# Substitutions in a minibinder against a bacterial DUF2283 domain-containing protein

The target is a bacterial DUF2283 domain-containing protein, or possibly one domain of it: MKLMYDKDEDILTIELSPEAPIDHAEQSGSVIVHLSPKGEPVLLEILDASEFLSSVREVVLRGEKGLAVA

The starting design is a 92-residue minibinder: SLRLYRNNTIEATKNLKLLKEKQKSGPKAALIKAVVKFADALVSDYEIIIAEEEAIEEEGASEEVVEEVEEKEEAAFIFDAIFMMLYLKVMN

All structures and effects on binding described here are computed, so they are plausible estimates and not measurements.

1. The first variant changes Y to Q at position 5, in the binder's first helix, where the tyrosine only grazes target L67. Predicted binding is essentially unchanged, and the starting design remains the reference. The glutamine makes no lasting contact with the target, which suggests that the ring contributes little.

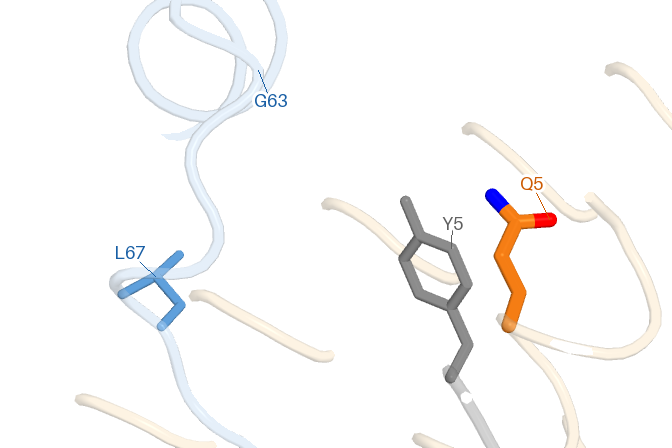
Y to Q at position 5 with target G63 and L67, showing the old side chain in gray, the new one in orange and target residues in blue. These views use one predicted model apiece and draw its polar contacts as dashes; some don't hold up in repeat predictions, and the text doesn't count them.

2. Three substitutions come together: K to R at position 37, L to M at position 42 and M to W at position 85. Binder K37 lies against target L16 and P41 and hydrogen-bonds to S17 and the P41 backbone. Binder L42 brushes target M1, and binder M85 rests on target F52, S55 and V56. The calculation has no real preference, so the reference stands. R37 still bonds to target S17 but moves its backbone bond to L16, M42 remains marginal, and W85 meets target V31, I46 and F52. Each replacement seems to offer comparable chemistry, although opposing effects could cancel.

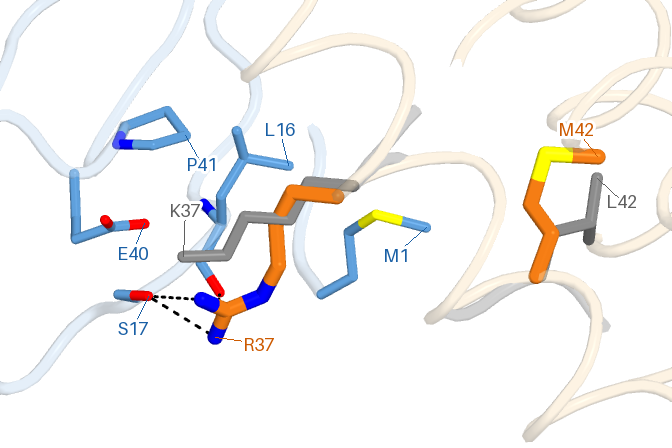
K to R at position 37 and L to M at position 42, with target M1, L16, S17, E40 and P41.

3. Here Y to Q at position 5 joins K to W at position 33 and F to W at position 38. Binder K33 forms a salt bridge with target E40, bonds to the G39 backbone and touches P41, while binder F38 covers target M1, I14 and L16. This variant is a poorer predicted binder. W33 lies along the same loop without either polar interaction, and W38 trades target L16 for L44. Since the glutamine is neutral alone, one or both tryptophans are probably responsible.

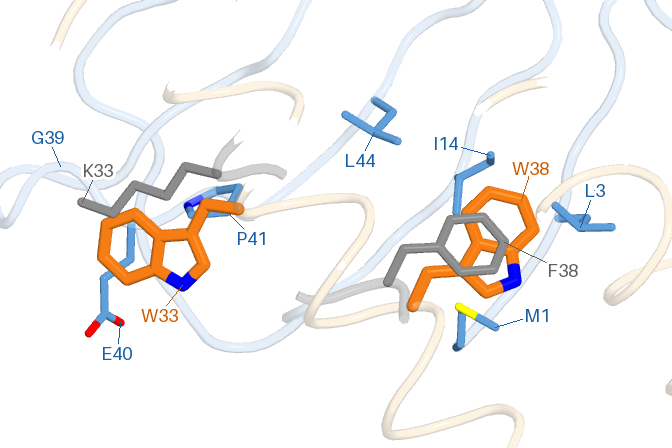
F to W at position 38 and K to W at position 33, with target M1, I14, G39, E40, P41 and L44.

4. In the binder's third helix, F to L at position 79 replaces a ring that sits against target M1 and L3. The substitution is predicted to improve binding, and this variant becomes the reference. L79 keeps the contact with target L3, and binder M84 now reaches target L67. A smaller side chain that is still hydrophobic may let the helix settle more comfortably.

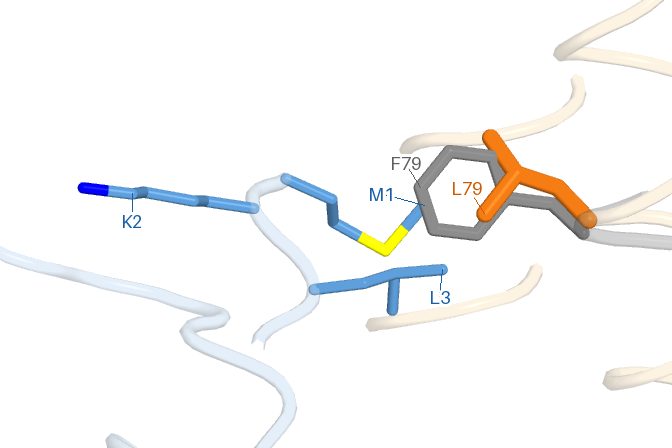
F to L at position 79, with target M1, K2 and L3.

5. With L79 carried forward, K to I at position 33 removes a lysine that bonds to the backbone of target G39 and leans on P41. Predicted affinity is lower. I33 retains only target P41, and binder M84 loses target V59 and L67. An isoleucine side chain cannot donate a hydrogen bond, so this loop apparently needs more than hydrophobic cover.

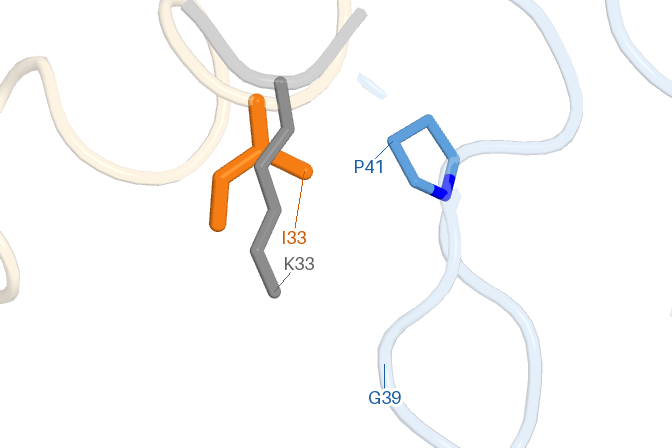
K to I at position 33, with target G39 and P41.

6. The next substitution is K to H at position 89, where the lysine hydrogen-bonds to target S30 and lies across V31 and F52. It is disfavored by the calculation. H89 bonds to the backbone of target S28 and keeps V31, but neither it nor binder L86 holds on to target F52. Binder M84 also loses target V59 and L67. The new bond probably fails to repay the packing that the longer lysine supports.

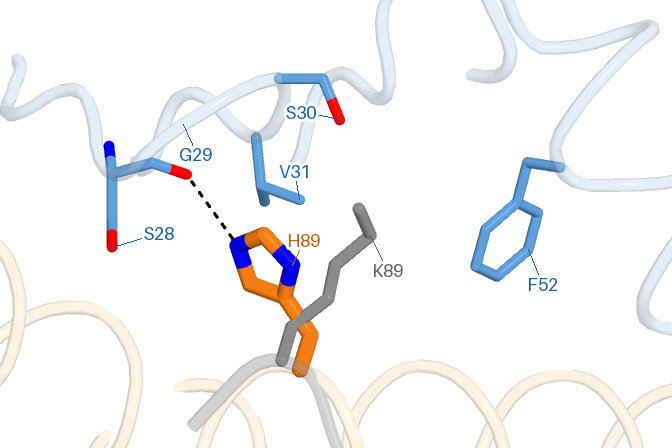
K to H at position 89, with target S28, S30, V31 and F52.

7. This variant combines L to E at position 4, Y to A at position 5 and L to T at position 79. Binder L4 has no stable target contact, Y5 just reaches target E64, and L79 rests on target L3. Predicted binding is weaker. E4 and A5 stay peripheral, T79 only skims target M1 and L3, and binder A81 and M84 leave target V59. Threonine may be too small and polar at position 79, though the first-helix substitutions could contribute.

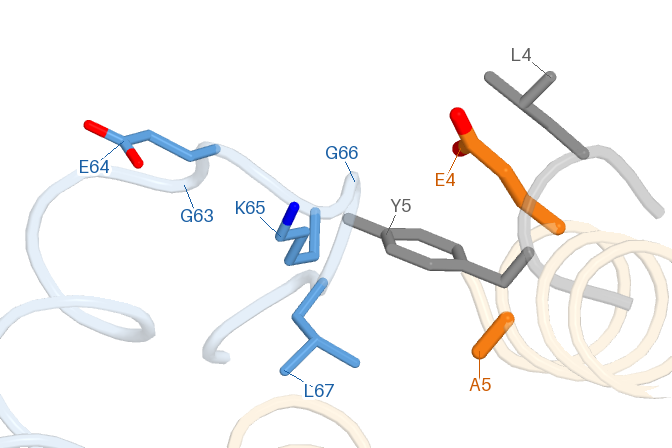
Y to A at position 5 and L to E at position 4, with target G63 through L67.

8. I to F at position 78 enlarges a binder side chain that makes only glancing contact with target V56. Predicted affinity stays about level, and the substitution is not kept. F78 engages target L3 and V56, while binder A81 loses target V59. The local gain may simply be offset further along the helix.

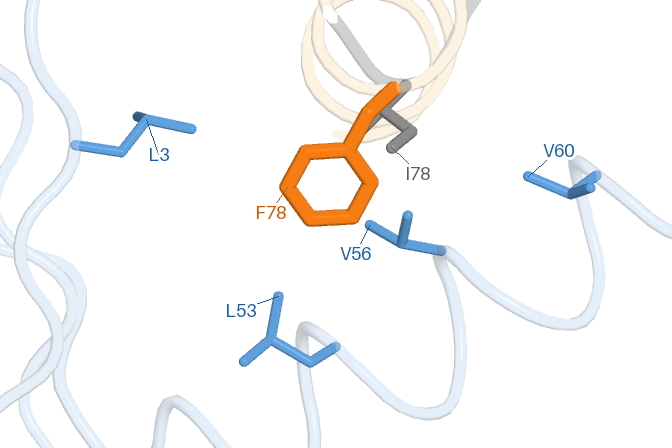
I to F at position 78, with target L3, L53, V56 and V60.

9. Three side chains shrink: K to G at position 28, I to A at position 78 and I to T at position 82. Binder K28 and I78 lightly touch target S28 and V56, respectively, and binder I82 sits on target F52 and V56. The combination is favored by the calculation and becomes the reference. The binder shifts, placing A78 on target L3 and T82 on the target strand residues L12 and I14, while G28 stays marginal. Binder L42 gains target M1, and binder D45 and I49 gain target V69, as binder A81 and M84 release target V59. Less bulk on the third helix plausibly permits this seating, but the variant cannot apportion the credit.

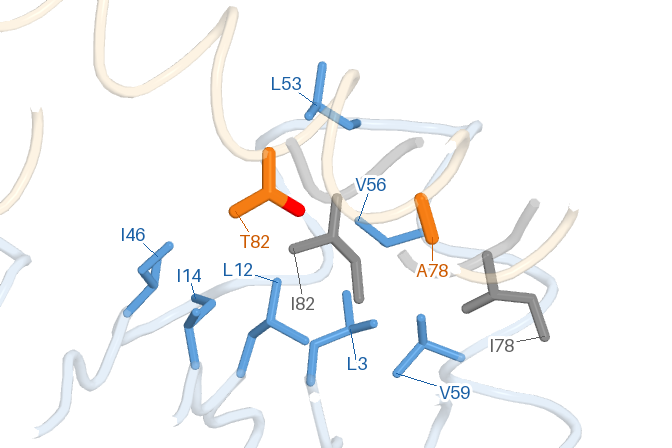
I to T at position 82 and I to A at position 78, with target L3, L12, I14, V56 and V59.

10. The new reference receives K to Y at position 33, L to V at position 42 and A to I at position 81. Binder K33 engages target G39, E40 and P41, binder L42 rests on target M1, and A81 grazes target S55. The result is a far poorer predicted binder. Y33 touches target E40 and P41 without the salt bridge or backbone bond, and V42 scarcely reaches target M1. I81 meets target V56, but binder T82 leaves target L12 and I14. Lost polar interactions and added bulk on the third helix may compound each other.

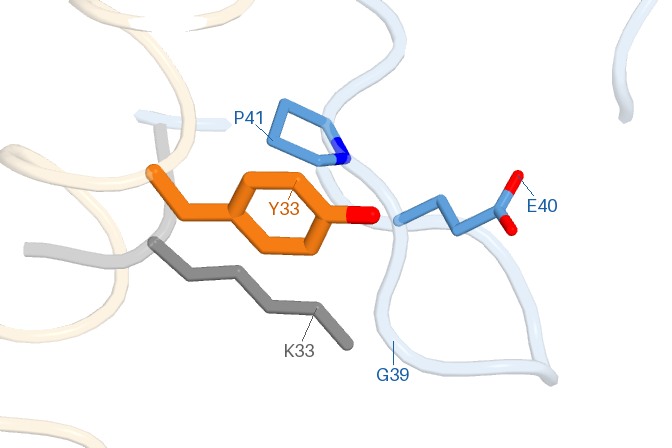
K to Y at position 33, with target G39, E40 and P41.

11. Three binder alanines are replaced: A to L at position 41, A to R at position 75 and A to V at position 78. A41 contacts target M1, A75 target L67 and A68, and A78 target L3. Together the substitutions are predicted to impair binding. L41 adds target L16, but R75 finds no steady partner and V78 hardly meets target L3. Binder K37 also loses its hydrogen bonds. The alanines probably allow a close approach that at least one larger residue obstructs.

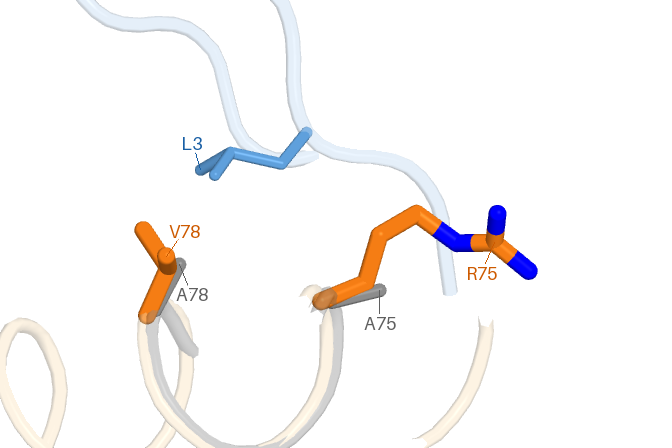
A to V at position 78 and A to R at position 75, with target L3 and the old binder superimposed on the new pose.

12. A to V at position 78 now accompanies L to K at position 42 and K to L at position 89. In the reference, A78 lies on target L3, L42 on target M1 and K89 on target V31. Predicted affinity is much lower. K42 has no lasting contact, V78 and L89 only brush their partners, and the binder shifts so that its D45, I49 and K72 all leave target V69. Valine again seems to fit poorly, and a charge is an unlikely match for the methionine side chain, but neither effect is isolated.

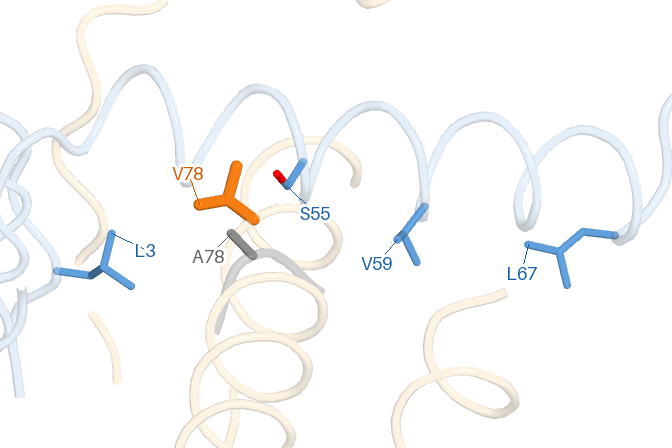
A to V at position 78, with target L3, S55, V59 and L67.

13. This variant makes A to G at position 34, F to V at position 38 and L to V at position 86. Binder A34 nestles among target V33, P41 and L44, F38 covers target M1, I14 and L16, and L86 meets target V31 and I46. It is strongly disfavored by the calculation. G34 keeps only faint contacts, V38 loses target L16 and V86 loses target V31. The binder moves, breaking the bonds from its K33 to target G39 and its K37 to target S17. The hydrophobic center is probably underfilled, and glycine may also loosen the helix.

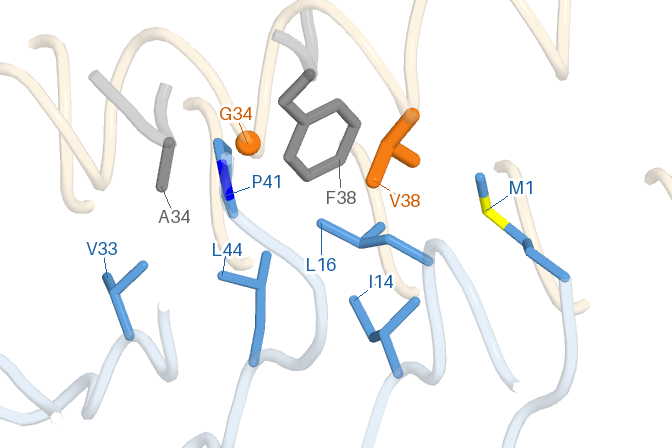
F to V at position 38 and A to G at position 34, with target M1, I14, L16, V33, P41 and L44.

14. K to L at position 37 replaces the lysine that lies on target L16 and P41 and bonds to S17 and the P41 backbone. Predicted binding is weaker than for the reference. L37 touches only target P41, and binder K33 loses its bond to target G39. Since arginine is tolerated in variant 2, this position appears to need a long hydrogen-bond donor.

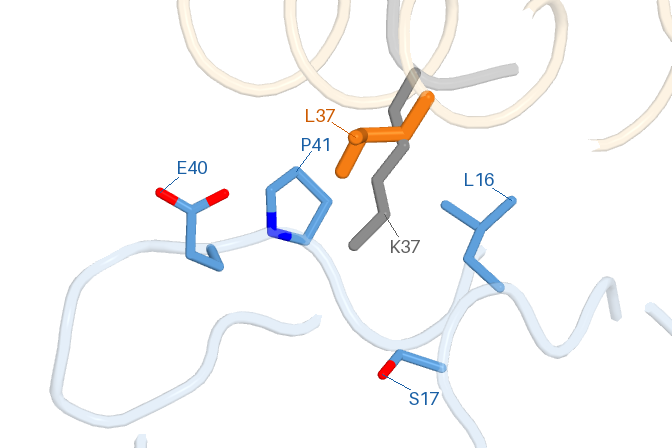
K to L at position 37, with target L16, S17, E40 and P41.

15. Next come F to Y at position 38, E to L at position 71 and M to R at position 85. Binder F38 sits on target M1, I14 and L16, E71 grazes target R62, and M85 contacts target I46 and F52. Predicted affinity hardly moves, and the reference is retained. Y38 keeps the ring's partners and adds target L44, while L71 has no stable contact. R85 lies against target F52 and bonds to its backbone. Preserving a similar ring at 38 and a long side chain at 85 may explain the tolerance.

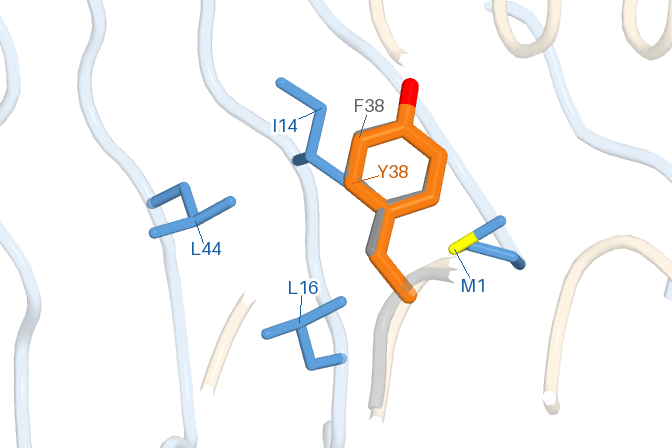
F to Y at position 38, with target M1, I14, L16 and L44.

16. T to I at position 82 restores the starting residue where threonine contacts target L12 and I14. The reversal is predicted to impair binding. I82 touches target L3, L12 and F52, binder M85 returns to target S55 and V56, and binder D45, I49 and K72 lose target V69. This isolates a contribution from T82. No hydrogen bond to the target is evident for the threonine, so its advantage may lie in its smaller size.

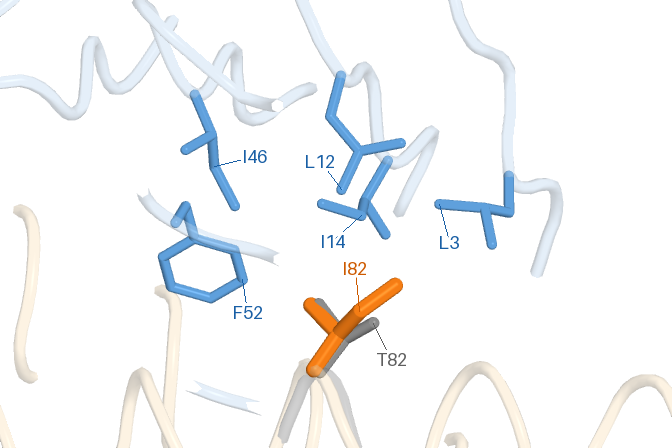
T to I at position 82, with target L3, L12, I14, I46 and F52 and the old binder superimposed on the new pose.

The best design overall is variant 9, which carries K to G at position 28, I to A at position 78, F to L at position 79 and I to T at position 82. It is a far better predicted binder than the start, and its interface is modelled with confidence.

Its sequence is: SLRLYRNNTIEATKNLKLLKEKQKSGPGAALIKAVVKFADALVSDYEIIIAEEEAIEEEGASEEVVEEVEEKEEAAFALDATFMMLYLKVMN

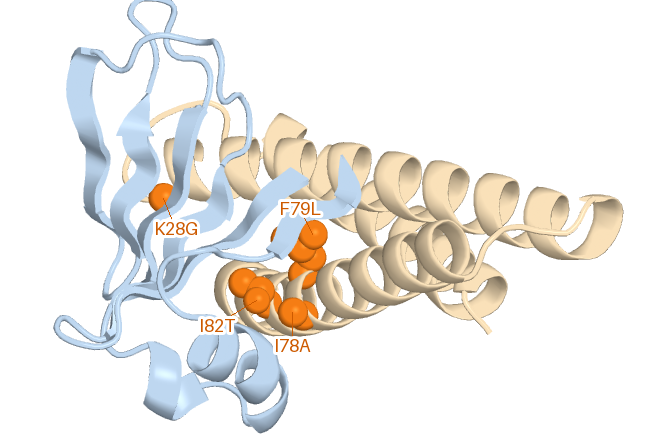
The whole final complex, with the target in pale blue, the binder in pale orange and side chains that differ from the start as orange spheres.

Against this target, the predictions favor two helices that cover the hydrophobic strands, with long, positively charged side chains at the neighboring loops. Lysine suits binder position 33, where it reaches target G39 and E40. Position 37 takes lysine, or apparently arginine, to bond to target S17 and nearby backbone. The hydrophobic center is best served by binder A34, a phenylalanine or tyrosine at 38, and leucines at 42 and 86, although that evidence comes from combined substitutions.

On the binder's third helix, the calculation prefers modest bulk: leucine at 79 against target M1 and L3, threonine at 82 against target L12 and I14, and probably alanines at 75 and 78. Position 85 seems to accept varied large side chains beside target F52, while 89 does best with lysine over target V31. The predictions argue against hydrophobic or aromatic replacements for the lysines at 33, 37 and 89, against hollowing out the center, and against crowding the small residues that appear to let the binder sit close.